Designing a helical minibinder against a pyridoxamine phosphate oxidase

A tyrosine on a beta strand, with several glutamates nearby, is the landmark of this site on pyridoxine/pyridoxamine 5'-phosphate oxidase from Flavobacteriaceae. All structures here are predicted, and every effect on binding is computed from them, not measured.

Target sequence: MTRQMLTNLFSELSSAVKKKDHPYRYFTMASCGFNGHIRQRTMVLRDVIDANFLVAYTDKRSKKMRHIKEHNEVSLLFFNPETLTQINMIAYVEIERDKDALKKKWDKIPDYSKIDYITSDGPGTIIDHPDDIEYNDHGGNFAMLYFVPEKIEILQIKRPNHVRASFEKTNFGWEGVFITP

Starting binder, 67 residues: GIEGFSEEEQKFIKKMLKEMQEKIEEYKGSKNYEKQIRSAKRLILFKAFRKSSKVYNFFKKVFAKIN

Modelled complex:
Amino acid sequence: MTRQMLTNLFSELSSAVKKKDHPYRYFTMASCGFNGHIRQRTMVLRDVIDANFLVAYTDKRSKKMRHIKEHNEVSLLFFNPETLTQINMIAYVEIERDKDALKKKWDKIPDYSKIDYITSDGPGTIIDHPDDIEYNDHGGNFAMLYFVPEKIEILQIKRPNHVRASFEKTNFGWEGVFITP
Amino acid sequence: GIEGFSEEEQKFIKKMLKEMQEKIEEYKGSKNYEKQIRSAKRLILFKAFRKSSKVYNFFKKVFAKIN
């Protein structure tokens, strides 16, 4: 019963990778910032691997990279306003370390998308005006993140009864239960 | 011994063993150590499976020996 909900979720996430308009294309990642403060930012879903791992890109110089290196547990939030469905995931972030894999992915990224990773100064650098941003030509700042979910909660608001399900990753696969909304 | 693997597979195995060792050292002492290591193992096993069943079985055996 709950297993079909999880299967449908990963199918929909895979669809979101291909469709710019899909509500799950963009998601919020919450991480432990410095001094225990919670930080959040919007991420773009770049891939879903084997209904198990999620992929996003980022800049190696970003503050979120330092946060996840110190504490790699994160919370992910997706919301579909058309179906009133909320997805929360507790995941561990792994950073791609294989330079050959990074280069292969970088070479396949369209040039118009590469501009996000070739700024001369890293994200968060103080500038006088947005037009002062300078760029270089190398992709050494490109990073890939793998999100490895350990817990997923699905809440769908509907009548007569809302549906809430909780899934936990175990050594035997995902185990799901319905819970009260 | 990894002499029974292709050169490409041997290179991959060496990279993943190094990556796993680095993660063990990085996560050492964490309150979430067991979950962090489990997640790292799962990602490496996935990458190994995409390489070949032989490489996958190699890492299955390796990870059985380290908790």

The binder's first helix lies along the target's loop at Arg97 and Asp98. Its second crosses the strands bearing the target's Tyr92, Glu94, Tyr146, Val148 and Glu150. Replacements are always in the binder, and the residues they contact belong to the target. Each trial is made from, and compared with, the best design so far.

Asn32, in the loop between these helices, hydrogen-bonds to Glu73 and touches Tyr92. Does Asn32Met improve predicted binding? No, it is a large regression. The variant cannot be placed reliably on the target. Methionine lacks asparagine's polar amide, which may matter at this spot.

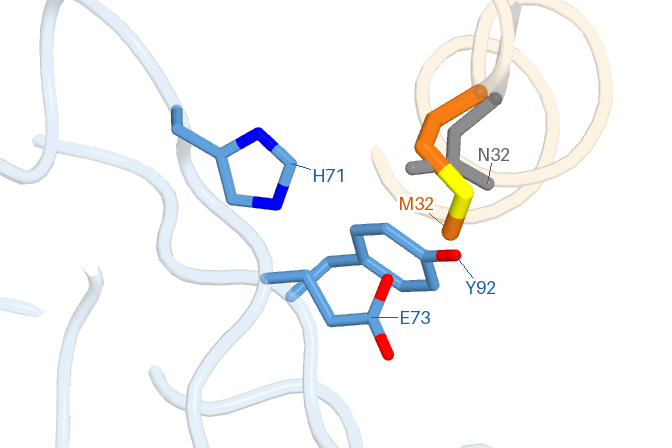
Asn32Met is overlaid on the earlier pose near His71, Glu73 and Tyr92, with the old side chain gray, the new one orange and target residues blue. Each close-up shows one of several predicted models, with close polar atoms joined by dashes; a bond that most other predictions lack is treated as absent in the text.

Ser39, on the second helix, rests against Tyr92 and Val148 and hydrogen-bonds to Glu150, while Leu43 lies on Glu94 and Tyr146. Is Ser39Glu/Leu43Pro harmful or helpful to the modelled complex? Very harmful. No trustworthy arrangement emerges. Glutamate could be repelled by Glu150 and proline could distort the helix, so either may be responsible.

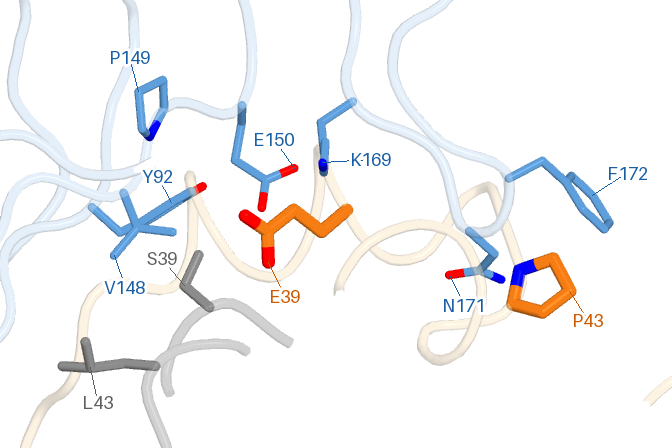
Ser39Glu/Leu43Pro is overlaid on the earlier pose, with the target's Tyr92, Val148 and Glu150.

Glu19, on the first helix, touches Arg97, and Arg38, on the second, forms a salt bridge with Glu150. Is Glu19Lys/Arg38Lys worth pursuing? No, it is predicted to bind far worse, with its position left uncertain. A positive charge beside the target's Arg97 is a plausible cause, but the two changes are not separated.

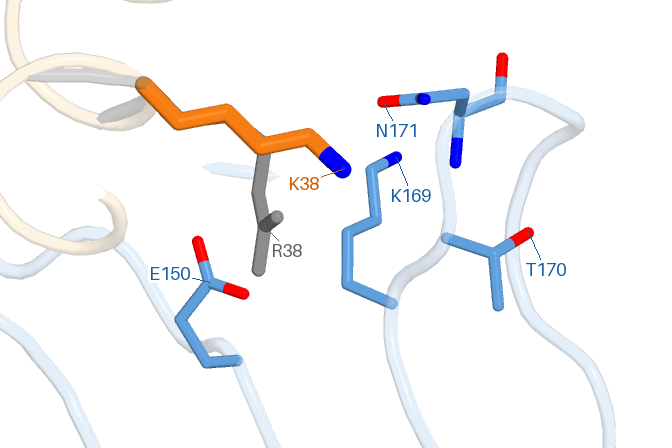
Arg38Lys is overlaid on the earlier pose near the target's Glu150 and Lys169.

Ser39 sits between Tyr92 and Val148, its hydroxyl bonded to Glu150. Would Ser39Thr be preferred for engaging the target? No, the starting design is predicted to bind better. Threonine keeps both neighbors but drops the hydrogen bond, and the binder's Tyr27 and Arg42 also lose hydrogen bonds. In this setting, the added methyl group seems to disturb the polar contacts.

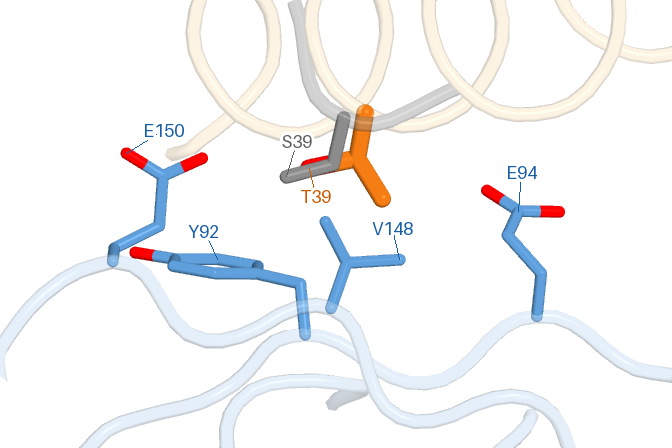
Ser39Thr is shown with the target's Tyr92, Glu94, Val148 and Glu150.

Glu26, on the first helix, pairs with Arg97, and Asn32 meets Glu73 and Tyr92. Does Glu26Asp/Asn32Met push predicted affinity up or down? Down. The binder's placement is again doubtful. Met32 is the likelier cause, since it does poorly alone, though nothing in the contacts explains why this drop is smaller.

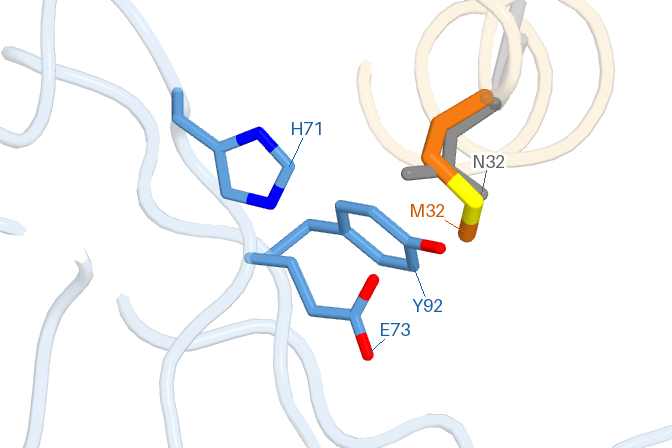
Asn32Met is overlaid on the earlier pose beside the target's His71, Glu73 and Tyr92.

Leu43 covers Glu94 and Tyr146 from the middle of the second helix. Does Leu43Tyr represent an improvement? No, predicted binding falls sharply, and no dependable complex is found. The space that holds leucine may be too tight for a long, rigid ring.

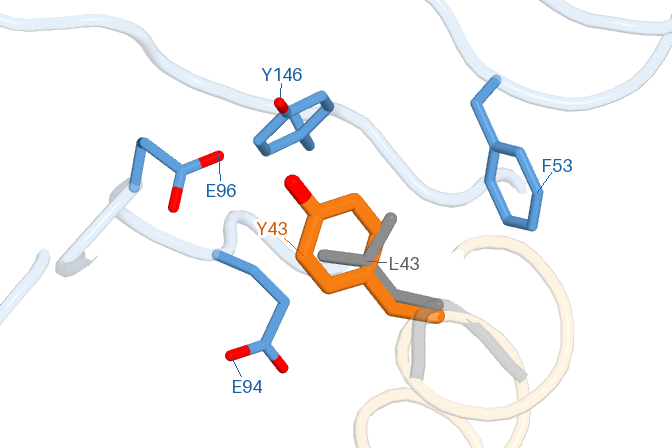
Leu43Tyr is overlaid on the earlier pose among the target's Phe53, Glu94, Glu96 and Tyr146.

Lys15, on the first helix, forms a salt bridge with Asp98, and Ser39 contacts Tyr92, Val148 and Glu150. Is Lys15Tyr/Ser39Phe harmful or helpful? Strongly harmful in the prediction, which cannot settle how the partners meet. One change removes a favorable charge and the other probably crowds the strands, and their shares are unknown.

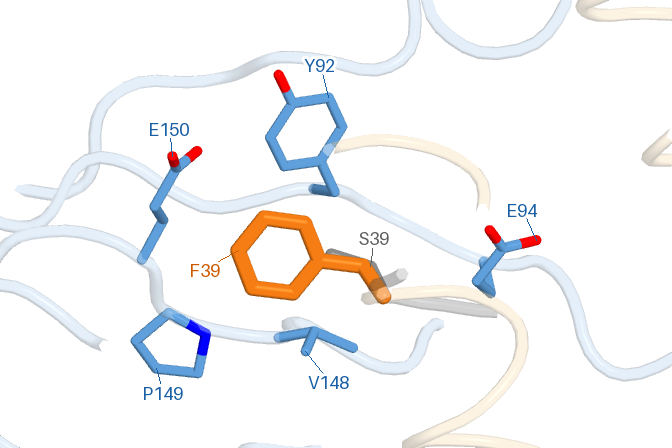
Ser39Phe is shown with the target's Tyr92, Glu94, Val148 and Glu150.

Glu26 pairs with Arg97. Arg42, on the second helix, touches Phe53 and Val148, bonds to Glu150 and the Pro149 backbone, and lies near the like-charged Lys169. Is Glu26Asp/Arg42Met worth pursuing? Not for binding, which is predicted to be about unchanged. The shorter Asp26 has no lasting partner, while Met42 nestles against Asn52, Phe53 and Lys169. Nonpolar contact and relief from repulsion may offset the lost salt bridges.

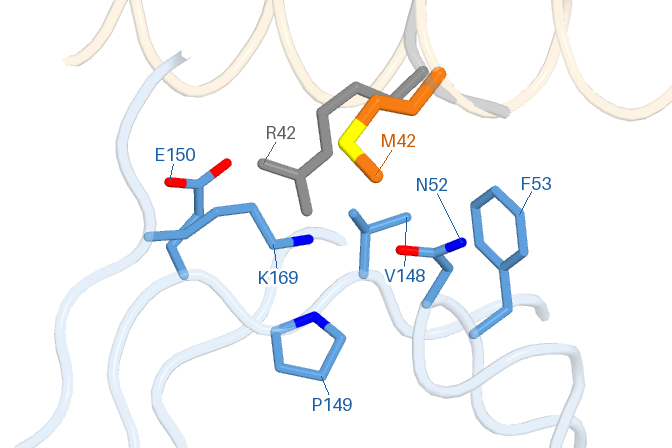
Arg42Met is shown with the target's Asn52, Phe53, Glu150 and Lys169.

Lys23, on the first helix, touches Arg97 and forms a salt bridge with Glu94, while Ser39 contacts Tyr92, Val148 and Glu150. Would Lys23Ile/Ser39Thr be preferred over the best design so far? Yes, it is predicted to bind better, and both replacements are carried forward. Ile23 leans on Arg97, and Thr39 hydrogen-bonds to Asn72 while keeping Tyr92 and Val148. The binder's Tyr27 trades its hydrogen bond to Asn72 for one to Arg97. Because Ser39Thr alone does worse, Ile23 makes the difference, perhaps by letting the helices settle in a way that suits threonine.

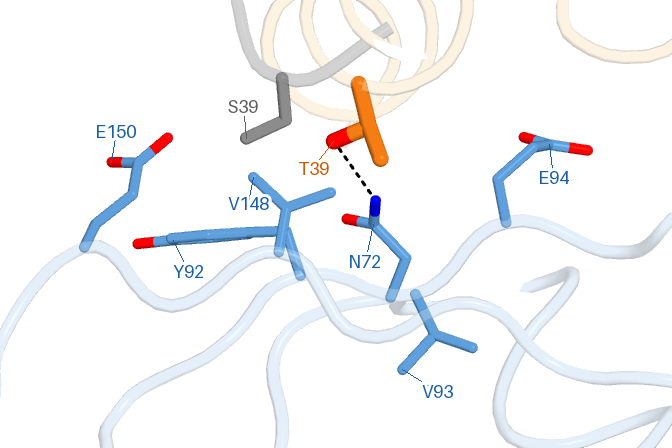
Ser39Thr is shown with the target's Asn72, Tyr92, Val93, Glu94 and Val148.

Met16, on the first helix, has no consistent target contact, and Phe46, on the second, lies against Ile49 and Phe53. Does Met16Tyr/Phe46Tyr move predicted affinity up or down? Up, and both are kept. Tyr16 hydrogen-bonds to Asp98, while Tyr46 retains the same hydrophobic partners. The new bond is an appealing explanation, but neither replacement is tested alone.

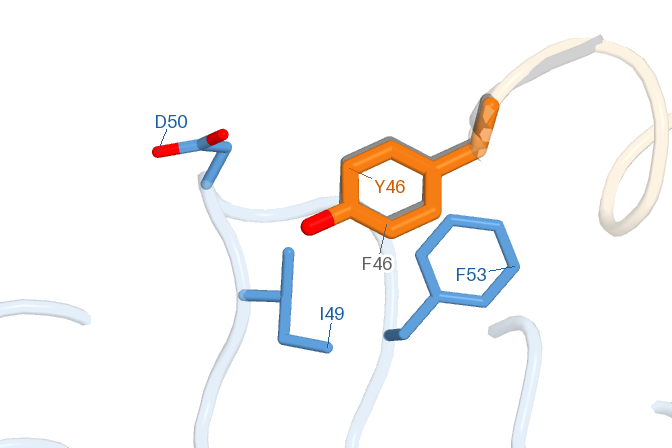
Phe46Tyr is shown with the target's Ile49, Asp50 and Phe53.

Tyr16 bonds to Asp98, and Thr39 now bonds to Asn72 and touches Tyr92, Val93, Glu94 and Val148. Is Tyr16Met/Thr39Ser an improvement? No, it is a large predicted regression. Met16 makes no regular contact, and Ser39 keeps only Tyr92 and Val148. The binder's Tyr27 returns from Arg97 to Asn72. Restoring these two starting residues removes contacts on both helices, so the loss may come from either or both.

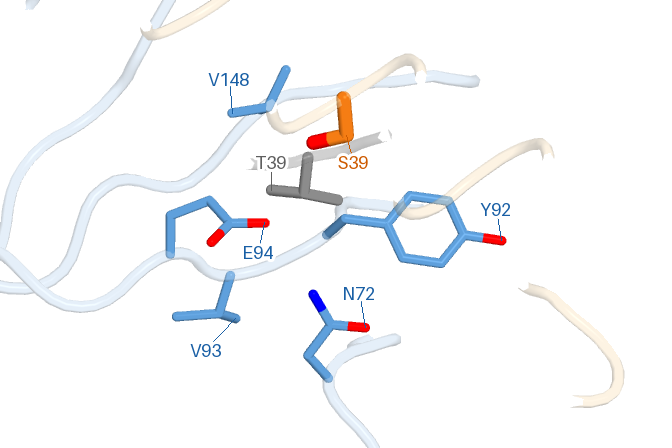
Thr39Ser is shown with the target's Asn72, Tyr92, Val93, Glu94 and Val148.

Tyr16 offers its hydroxyl to Asp98, and Arg38 pairs with Glu150. Is Tyr16Arg/Arg38Ile harmful or helpful? Neither, as the prediction is roughly neutral, and the pair is not kept. Arg16 forms a salt bridge with Asp98, while Ile38 loses touch with the target. Arginine may stand in for tyrosine, with the bridge at position 38 dispensable, or a gain and a loss may cancel.

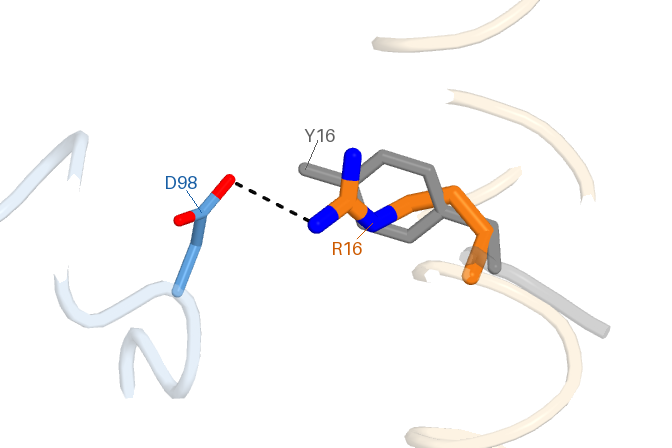
Tyr16Arg is shown with the target's Asp98.

Thr39 fits against Asn72, Tyr92, Val93, Glu94 and Val148, and Leu43 against Phe53, Glu94 and Tyr146. Is Thr39Trp/Leu43Tyr worth pursuing? No, it is expected to bind far worse, and the modelled placement is unreliable. Two large rings a helical turn apart probably hold the helix off the strands. Tyr43 alone already fares badly in the starting design, so tryptophan's own effect is unclear.

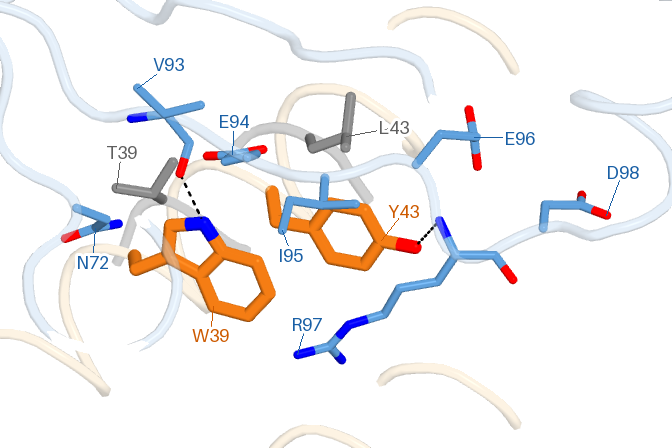
Thr39Trp/Leu43Tyr is shown with the target's Asn72 and the stretch from Val93 to Asp98.

Glu19 rests against Arg97, in a loop that also carries Glu96 and Asp98. Would Glu19Ile be preferred for engaging the target? Yes, it is predicted to bind better, and it is carried forward. Ile19 touches both Arg97 and Asp98, and the binder's Tyr16 adds close contact with Asp98. An uncharged side chain can probably cover this mixed-charge loop without being repelled by either kind of residue.

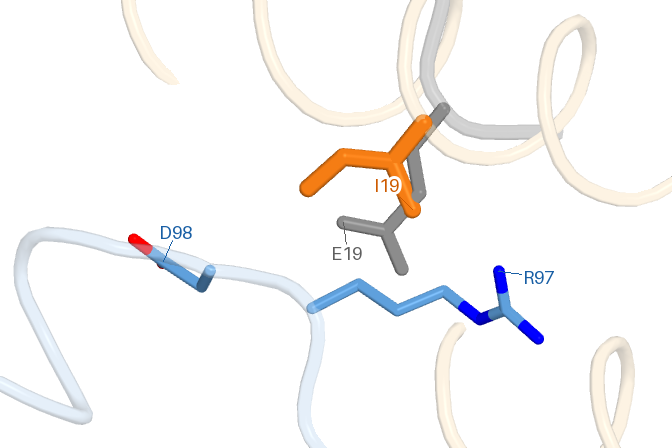
Glu19Ile is shown with the target's Arg97 and Asp98.

Ile23 leans on Arg97, and Lys35, on the second helix, lies against Tyr92 and hydrogen-bonds to it. Does Ile23Val/Lys35Gln push predicted affinity up or down? Neither direction, it seems, so the best design so far stays. Val23 still reaches Arg97, and Gln35 touches Tyr92 without the hydrogen bond. The binder's Gln36 gains a bond to the Ile68 backbone. Keeping both surfaces covered may be enough.

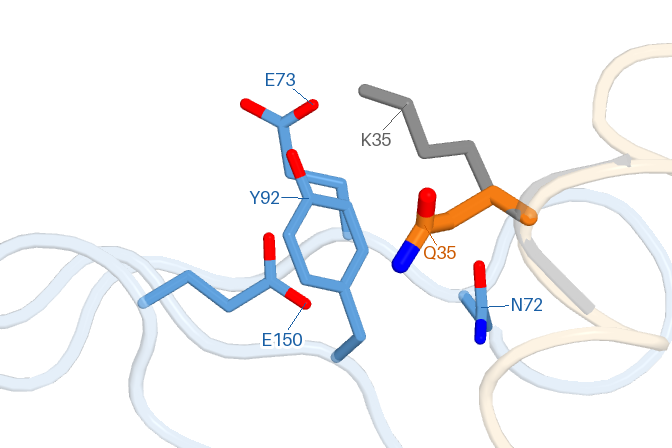
Lys35Gln is shown with the target's Asn72, Glu73, Tyr92 and Glu150.

The best design overall carries Met16Tyr/Glu19Ile/Lys23Ile/Ser39Thr/Phe46Tyr. Its interface is modelled with confidence, and it is predicted to bind far better than the start.

Final binder: GIEGFSEEEQKFIKKYLKIMQEIIEEYKGSKNYEKQIRTAKRLILYKAFRKSSKVYNFFKKVFAKIN

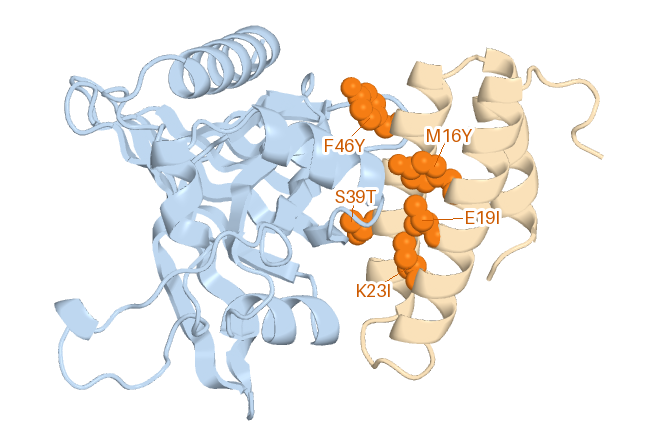
The final complex has the target in pale blue and the binder in pale orange, with side chains that differ from the start as orange spheres.

Along the target's Arg97 and Asp98, the predictions favor branched nonpolar side chains at binder positions 19 and 23, with a hydrogen-bond donor such as tyrosine or arginine at 16. The binder's Lys15 and Lys47 supply positive charge to the target's Asp98 and Glu96, and its Tyr27 links Glu94 and Arg97.

Over the target's strands, they favor a small residue at binder position 39, specifically threonine when Ile23 is present, along with leucine at 43 and an aromatic ring at 46 against the target's Ile49 and Phe53. Binder positions 26, 35, 38 and 42 appear more forgiving, though each was changed only in pairs. The predictions argue against methionine in place of the binder's Asn32 and against tyrosine at 43. Less certainly, because these came with other changes, they disfavor proline at 43, bulky or acidic residues at 39, and lysine at 19.